# Changing a minibinder against DinB, residue by residue

The target was the DNA damage-inducible protein DinB from Hymenobacter coccineus.

Target sequence: MPTTRPEAGDFAPFYENYVALVPVGHDPLTALRSQTAEVQATFGALTEAQALTAYAPGKWTPKQVLLHLADAERVFTYRALRFARADNQELAGFDENAYADTSDANARSMSDLLAEYTATRAATLALFEGFTEVQLDRRGTANGAAVTVRALLFILPGHERHHLHVFHERYAPVLHS

Starting minibinder, 63 residues: MLEKILKFIEKHPEMKDLMIRHIEYLKEENGDRMTEEQIYKKALKGFTNFLDDKANDFLKNFL

Modelled complex:
């Protein structure tokens, strides 16, 4: 049975952009599993030269995008862990551009980055599969906004789907031309 | 500064409602500890992921 969707008030309005990318009736854990294969296929098909090619000046390379997916996943799941444990200390946000700038993602092989992404996803699935409905309804404050564990479970695949859409729309045409 | 941000929001009707709702949310949740400028910067930061390059260049001058 699909996990029940978060309600209005379970996340800040901005996150409607991500939650909506998991369609009504779709299970977020199933989405994460299928998206893992899509990310692996999409990024794994790139040559090293393609993996270093941004679609425009000032944009991330595919290597930076991939590592961002893992970074964001770790931040979202850290919030989910803390809040599921009823740890209500407010958690900071993160500056994704600063992380990309300091990560040295471009110095790593795509194979190495995919291994990290894959390991991160495996840990995420284990974490969320272990949560009860009571734990999914727990909430905390991160980056100045209240969010439930349930909302984070939907935000994560939605955030990744957003980046996959951007990749197919913006990067793929430049890389295949 | 604030005037330029408000004009920017008006130019993006497809996201205007969501931007305004998110700004008001952050004002309610953080207004006693953040300036209005800080709230606008925080609220709009993530929207760069959904805007074209020209709009992103404008917002980056404030973020």
């Amino acid at each position: 049975m699909p996990t029940t969707r978060p309600e209005a008030g379970d996340f800040a309005p901005f996150y409607e952009n991500y939650v909506a990318l998991v369609p009504v009736g779709h299970d977020p854990l199933t989405a994460l599993r299928s998206q893992t294969a899509e990310v692996q296929a999409t990024f794994g098909a790139l040559t090293e030269a393609q993996a270093l090619t941004a679609y425009a000046p000032g944009k991330w390379t595919p290597k930076q995008v991939l590592l961002h997916l893992a970074d964001a996943e770790r931040v979202f799941t850290y919030r989910a862990l803390r809040f599921a444990r009823a740890d209500n200390q407010e958690l900071a946000g993160f500056d994704e551009n600063a992380y990309a700038d300091t990560s040295d993602a471009n110095a790593r092989s795509m194979s190495d980055l995919l291994a990290e992404y894959t390991a991160t996803r495996a840990a995420t699935l284990a974490l969320f599969e272990g949560f009860t409905e009571v734990q999914l309804d727990r909430r905390g404050t991160a980056n100045g906004a209240a969010v439930t564990v349930r909302a984070l479970l939907f935000i994560l695949p939605g955030h990744e789907r957003h980046h996959l859409h951007v990749f197919h729309e913006r990067y793929a045409p430049v890389l295949h031309s | 500064m604030l005037e330029k941000i408000l004009k920017f929001i008006e130019k993006h009707p497809e996201m205007k409602d969501l931007m305004i709702r998110h700004i008001e949310y952050l004002k309610e949740e953080n207004g006693d500890r953040m300036t209005e400028e800080q709230i606008y910067k925080k609220a709009l930061k993530g929207f760069t992921n959904f805007l074209d390059d020209k709009a992103n260049d404008f917002l980056k001058n404030f973020l």

The site included a target helix bearing P13, F14, E16, N17 and Y18, a loop and strand spanning N143 to A146, and a helix bearing H162 and R170. The binder met it mainly through its second and third helices. Every structure and binding outcome here was computed, and none was measured. Each design changed the running best, initially the starting binder.

## Design 1: N49L

The predicted grip of the N49L variant loosened sharply. Binder N49, in helix 3, had hydrogen-bonded to target Y18 and rested against H162. With leucine, no reliable complex emerged. Leucine's side chain cannot form hydrogen bonds, suggesting that this position needed a polar group.

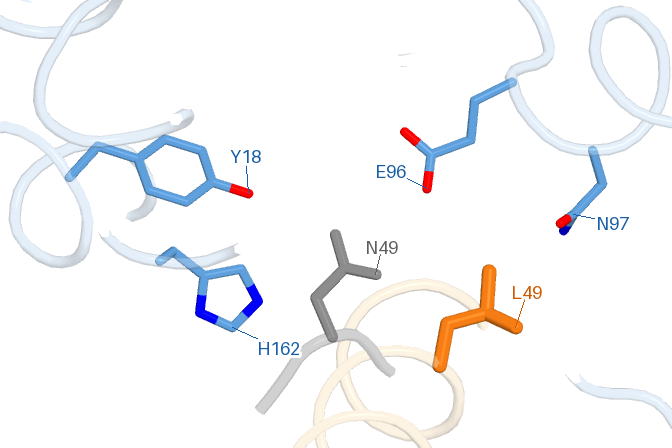
N49L overlaid on the earlier pose near target Y18, E96, N97 and H162, with the old side chain gray, the new one orange and target residues blue. Throughout, dashed lines are the polar contacts of just the one model drawn; the text follows the consensus of the predictions, so the two can differ.

## Design 2: N30G and R33E

Predicted binding by the N30G/R33E variant trailed that of the running best. Binder N30, in helix 2, had hydrogen-bonded to the backbone of target G144, while loop residue R33 had formed a salt bridge with target E90. Neither replacement held a contact, and binder N49 lost its bond to Y18. Glutamate is a poor partner for acidic E90, though the two changes could not be judged separately.

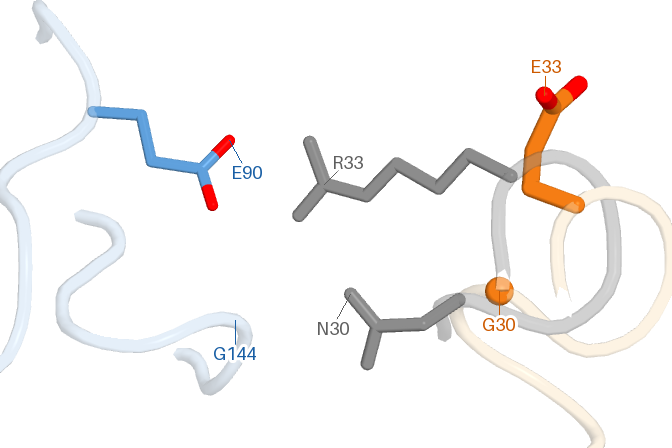
N30G and R33E with target E90 and G144.

## Design 3: Y25L and K42E

Against the target, the Y25L/K42E variant was predicted to perform far worse than the running best. Binder Y25, in helix 2, had lain against target A12, P13 and A145 and hydrogen-bonded to the A146 backbone. Binder K42, in helix 3, had bonded to target N143. Leucine lacks the ring and hydroxyl, and glutamate cannot donate lysine's hydrogen bonds. Either loss might explain why no dependable placement was found.

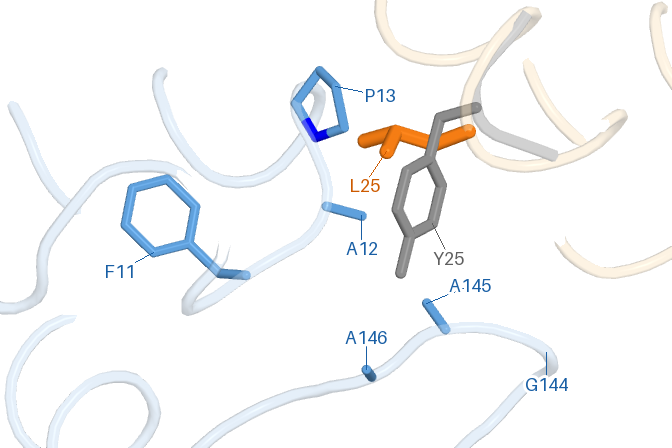
Y25L overlaid on the earlier pose near target A12, P13, A145 and A146.

## Design 4: R21S and F47W

In this binder, R21S with F47W greatly reduced predicted binding. Binder R21, in helix 2, had touched target P13 and paired with E16, while F47, in helix 3, had leaned on target F14. The variant's position on the target was uncertain. Serine probably could not reach E16, and tryptophan may have crowded F14.

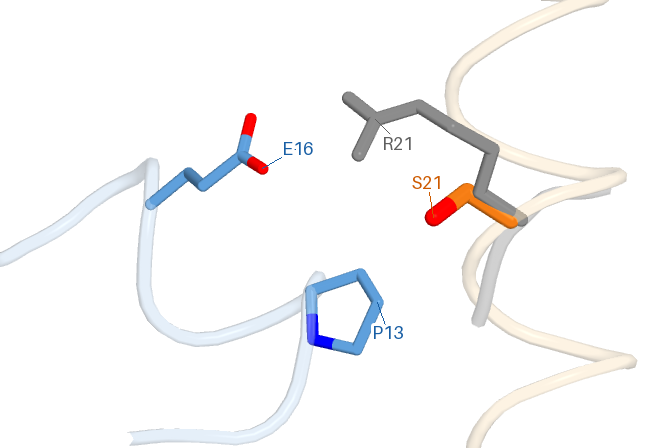
R21S overlaid on the earlier pose near target P13 and E16.

## Design 5: E29L and F47L

The modelled grip of the E29L/F47L variant loosened greatly. Binder E29, in helix 2, had only grazed target G144, whereas L29 settled against A145. Meanwhile, binder L47 nearly lost the F14 contact that phenylalanine had made. Losing that aromatic pairing plausibly outweighed the new contact, although neither change was isolated.

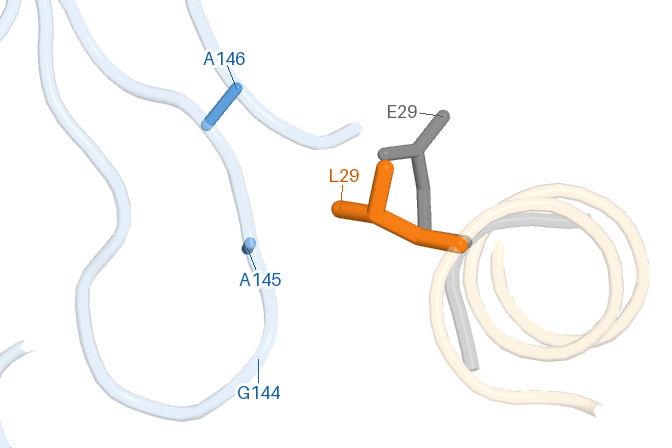
E29L with target G144, A145 and A146.

## Design 6: R33L

Predicted binding by the R33L variant fell far below that of the running best. Leucine could not supply the salt bridge between binder R33 and target E90, and no trustworthy complex formed. Together with the earlier R33E design, this suggested that positive charge mattered here.

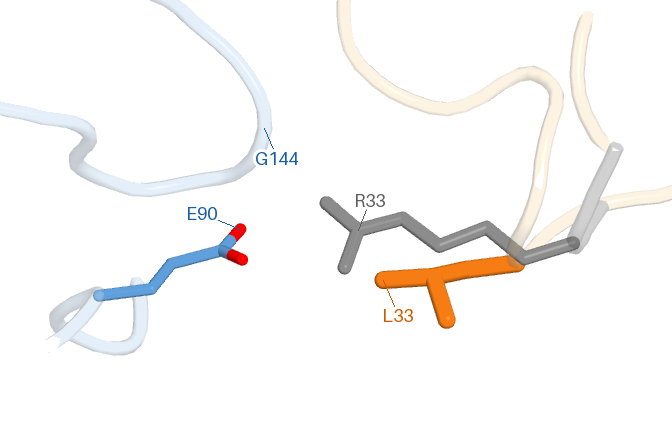
R33L overlaid on the earlier pose near target E90 and G144.

## Design 7: K42P and F50Y

The K42P/F50Y variant was predicted to perform much worse than the running best. Binder K42 had bonded to target N143, and F50, also in helix 3, had nestled among target F14, N17, Y18 and H162. The variant could not be placed reliably. Proline may have disrupted the helix as well as removing lysine's bonds, or tyrosine's hydroxyl may have lacked room.

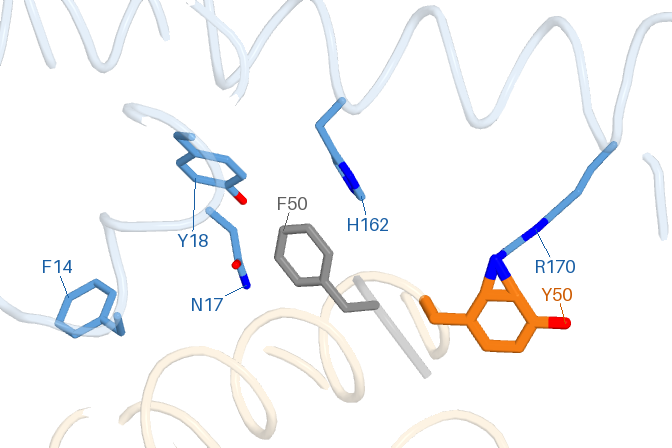
F50Y with target F14, N17, Y18, H162 and R170.

## Design 8: N30L

N30L boosted predicted binding and was carried forward. Binder L30 gave up asparagine's hydrogen bond to target G144 but still lay against that residue. Glycine leaves its backbone exposed, and a nonpolar side chain may have covered it at less cost in shed water. The bond from binder N49 to target Y18 also disappeared, so that particular bond appeared dispensable.

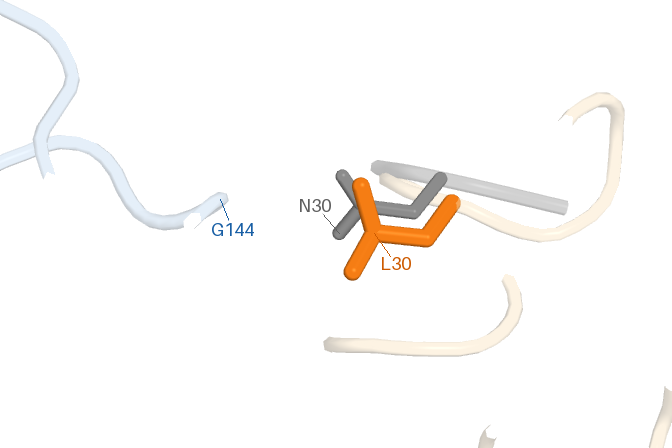
N30L with target G144.

## Design 9: D52F

The computed grip of the D52F variant loosened drastically. Binder D52, in helix 3, had merely brushed target R170, yet phenylalanine left no credible complex. So faint a contact did not explain the result. A bulky, uncharged ring may have suited the surroundings of target K59 and R170 poorly.

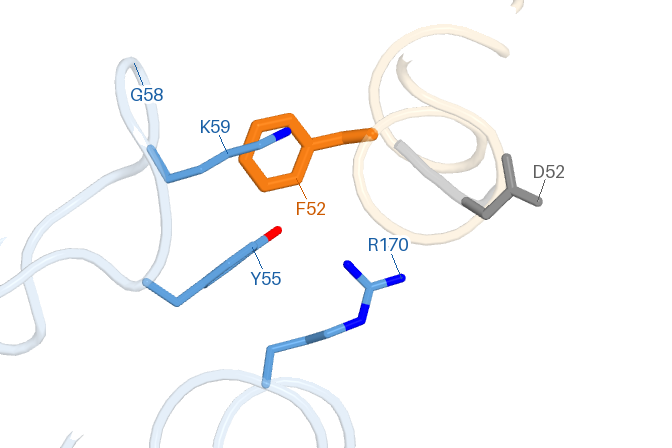
D52F overlaid on the earlier pose near target Y55, G58, K59 and R170.

## Design 10: E29M and A55G

Predicted binding by the E29M/A55G variant surpassed that of the running best, and both changes were kept. Binder M29 reached target A145, where glutamate had only skimmed G144. In the loop after helix 3, binder G55 lightly touched target R170, whereas alanine had made no lasting contact. Binder D52 gained a salt bridge with target K59. Nonpolar contact, loop flexibility or both could have helped.

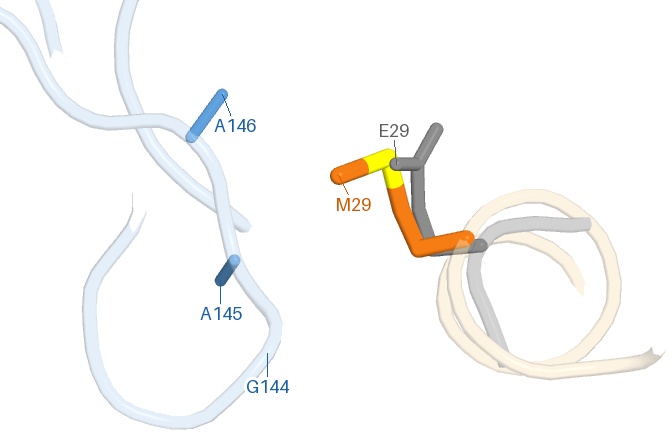
E29M with target G144, A145 and A146.

## Design 11: F47T and L59F

The F47T/L59F variant was predicted to perform far worse than the running best. Binder F47 had rested on target F14, while binder L59, in the terminal loop, had no consistent partner. No arrangement of the variant was convincing. Threonine probably could not cover F14, although L59F may have contributed.

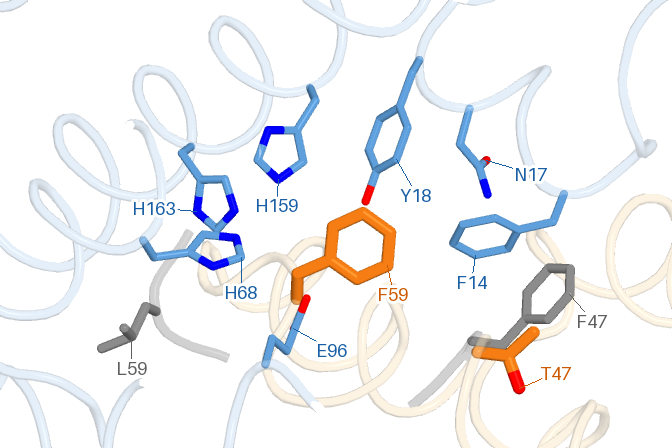
F47T and L59F overlaid on the earlier pose, with target residues including F14, N17, Y18 and H163.

## Design 12: Y25V and K42H

Together, Y25V and K42H severely reduced predicted binding. Binder Y25 had spanned target A12, P13, A145 and A146, and K42 had bonded to N143. With these shorter replacements, the complex was poorly defined. Lost reach was a plausible cause, but these positions again changed together, leaving their shares unknown.

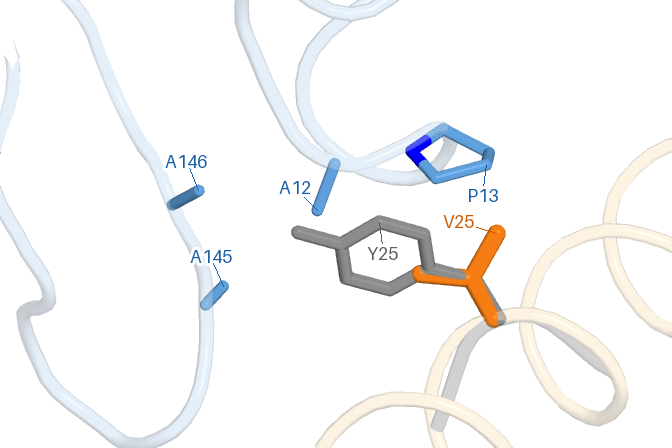
Y25V overlaid on the earlier pose near target A12, P13, A145 and A146.

## Design 13: K54P

The predicted grip of the K54P variant neither tightened nor loosened appreciably, and the running best stayed. Binder loop residue K54 had touched target H162, whereas proline met W60 and H163 in a shifted pose. Binder D53 gained a hydrogen bond to target Y55, and binder G55 one to N97, but the salt bridge from D52 to target K59 vanished. Gains and losses apparently balanced.

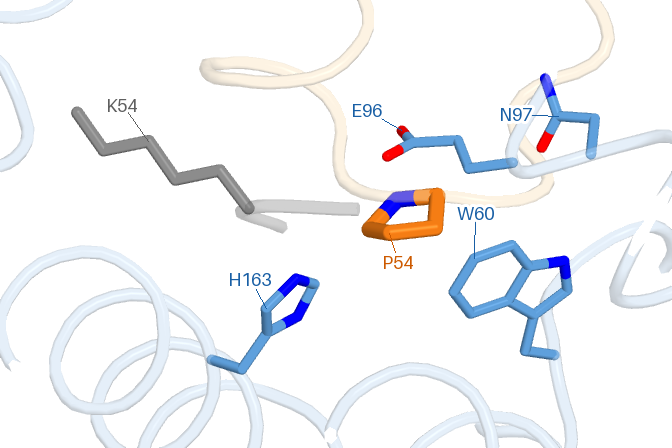
K54P with target W60, E96, N97 and H163, the old binder overlaid on the new pose.

## Design 14: F50W

Modelled binding by the F50W variant trailed far behind that of the running best. Binder W50 retained phenylalanine's contacts with target F14, N17, Y18 and H162, but the pose shifted and binder D52 lost its bridge to K59. K54P had lost that bridge without harm, so the contacts alone did not explain the drop. The larger ring may have fitted poorly, as tyrosine's might have earlier.

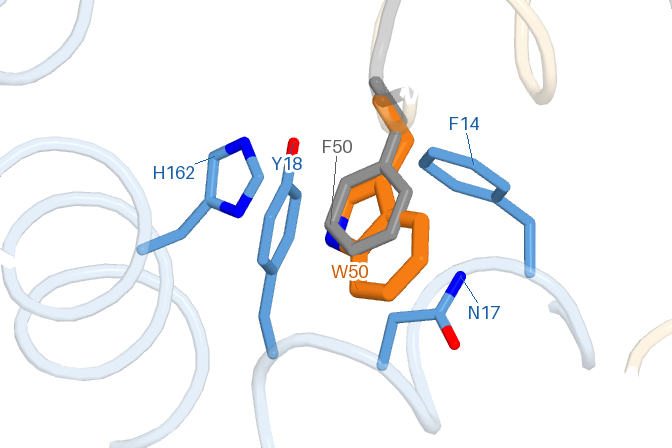
F50W with target F14, N17, Y18 and H162.

## Design 15: M15Q and L51M

The M15Q/L51M variant was predicted to perform better than the running best and replaced it. In helix 2, binder M15 had scarcely met target N17, whereas glutamine's amide hydrogen-bonded to it. In helix 3, binder L51 had lacked a stable contact, but the backbones of M51 and D52 now bonded to target R170. Either change could have supplied the gain.

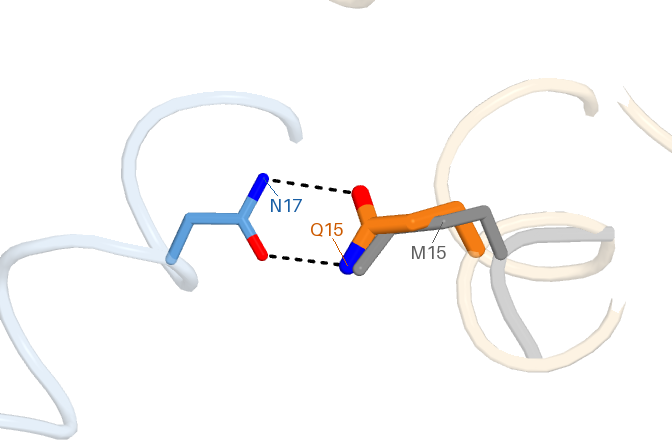
M15Q with target N17.

## Design 16: G46A, D53G and K54P

Combined, G46A, D53G and K54P boosted predicted binding, and all were kept. In helix 3, binder A46 added a methyl group against target F14, which glycine had hardly reached. Binder D53 and K54 had made only glancing contacts. Now the G53 backbone bonded to target K59, while P54 lay against W60 and N97 and formed a backbone hydrogen bond with W60.

Elsewhere, binder H22 gained contact with target P13, N49 bonded to E96 and G55 bonded to H163. Binder F50, M51 and D52 lost bonds to target H162, R170 and Y55, respectively. Flexible glycine beside rigid proline may have shaped the loop favorably. K54P alone had been neutral in an earlier background, so the gain could be credited only to the combination.

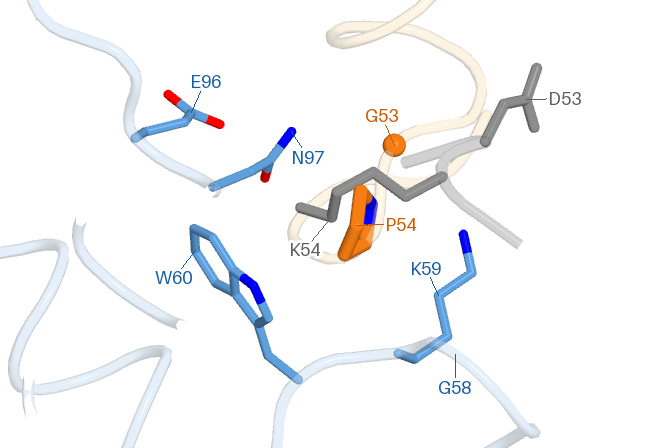
D53G and K54P with target G58, K59, W60, E96 and N97.

## Design 17: N49S and L59N

The predicted grip of the N49S/L59N variant loosened, and the running best stayed. Binder N49 had bonded to target E96 and N97, but the shorter serine held only E96. Binder L59, by now lying against target H165, V166 and E169, became an asparagine that just brushed E169 and R170. Binder F58 also lost its backbone bond to R170. Weaker polar and nonpolar contacts may both have counted.

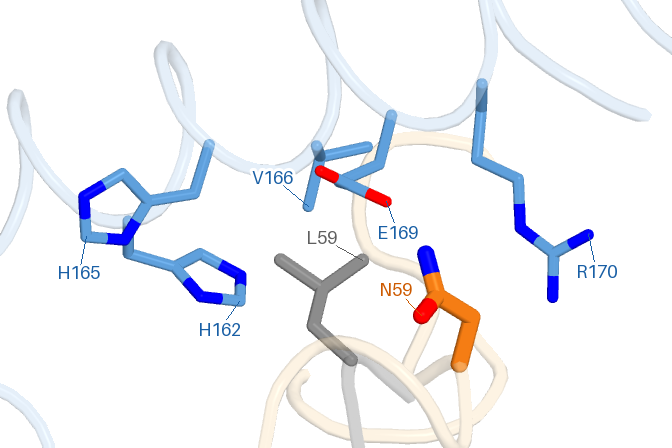
L59N with target H162, H165, V166, E169 and R170.

## What the predictions favored

Design 16 was the overall best, carrying M15Q, E29M, N30L, G46A, L51M, D53G, K54P and A55G. Its predicted binding far exceeded that of the starting binder, and its interface was modelled with confidence.

Final sequence: MLEKILKFIEKHPEQKDLMIRHIEYLKEMLGDRMTEEQIYKKALKAFTNFMDGPGNDFLKNFL

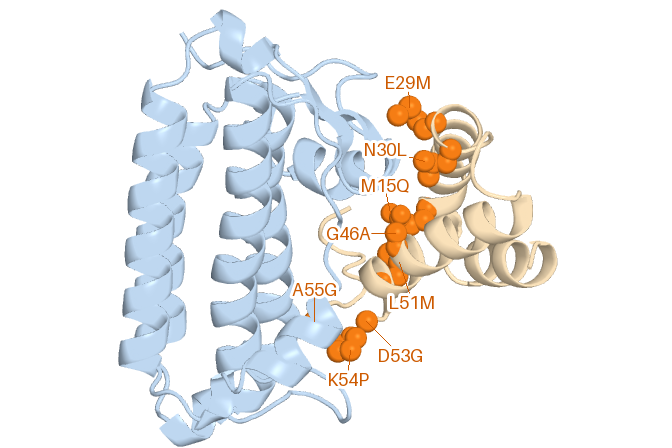
The final complex, with the target pale blue, the binder pale orange and side chains changed from the start shown as orange spheres.

The predictions favored an aromatic core, with binder F47 and F50 at target F14 and binder Y25 between P13 and A145. Nonpolar side chains suited binder positions 29 and 30 beside target A145 and G144, and position 59 beside V166. Around these, the best design paired binder R33 with target E90, K42 with N143, Q15 with N17, and N49 with E96 and N97. Its glycine and proline loop offered backbone bonds to target K59, W60 and H163.

The clearest changes to avoid, each tested alone, were leucine at binder 33 or 49, phenylalanine at 52 and tryptophan at 50. Replacing R21, Y25, K42 or F47 also went with much weaker predicted binding, though always alongside another change.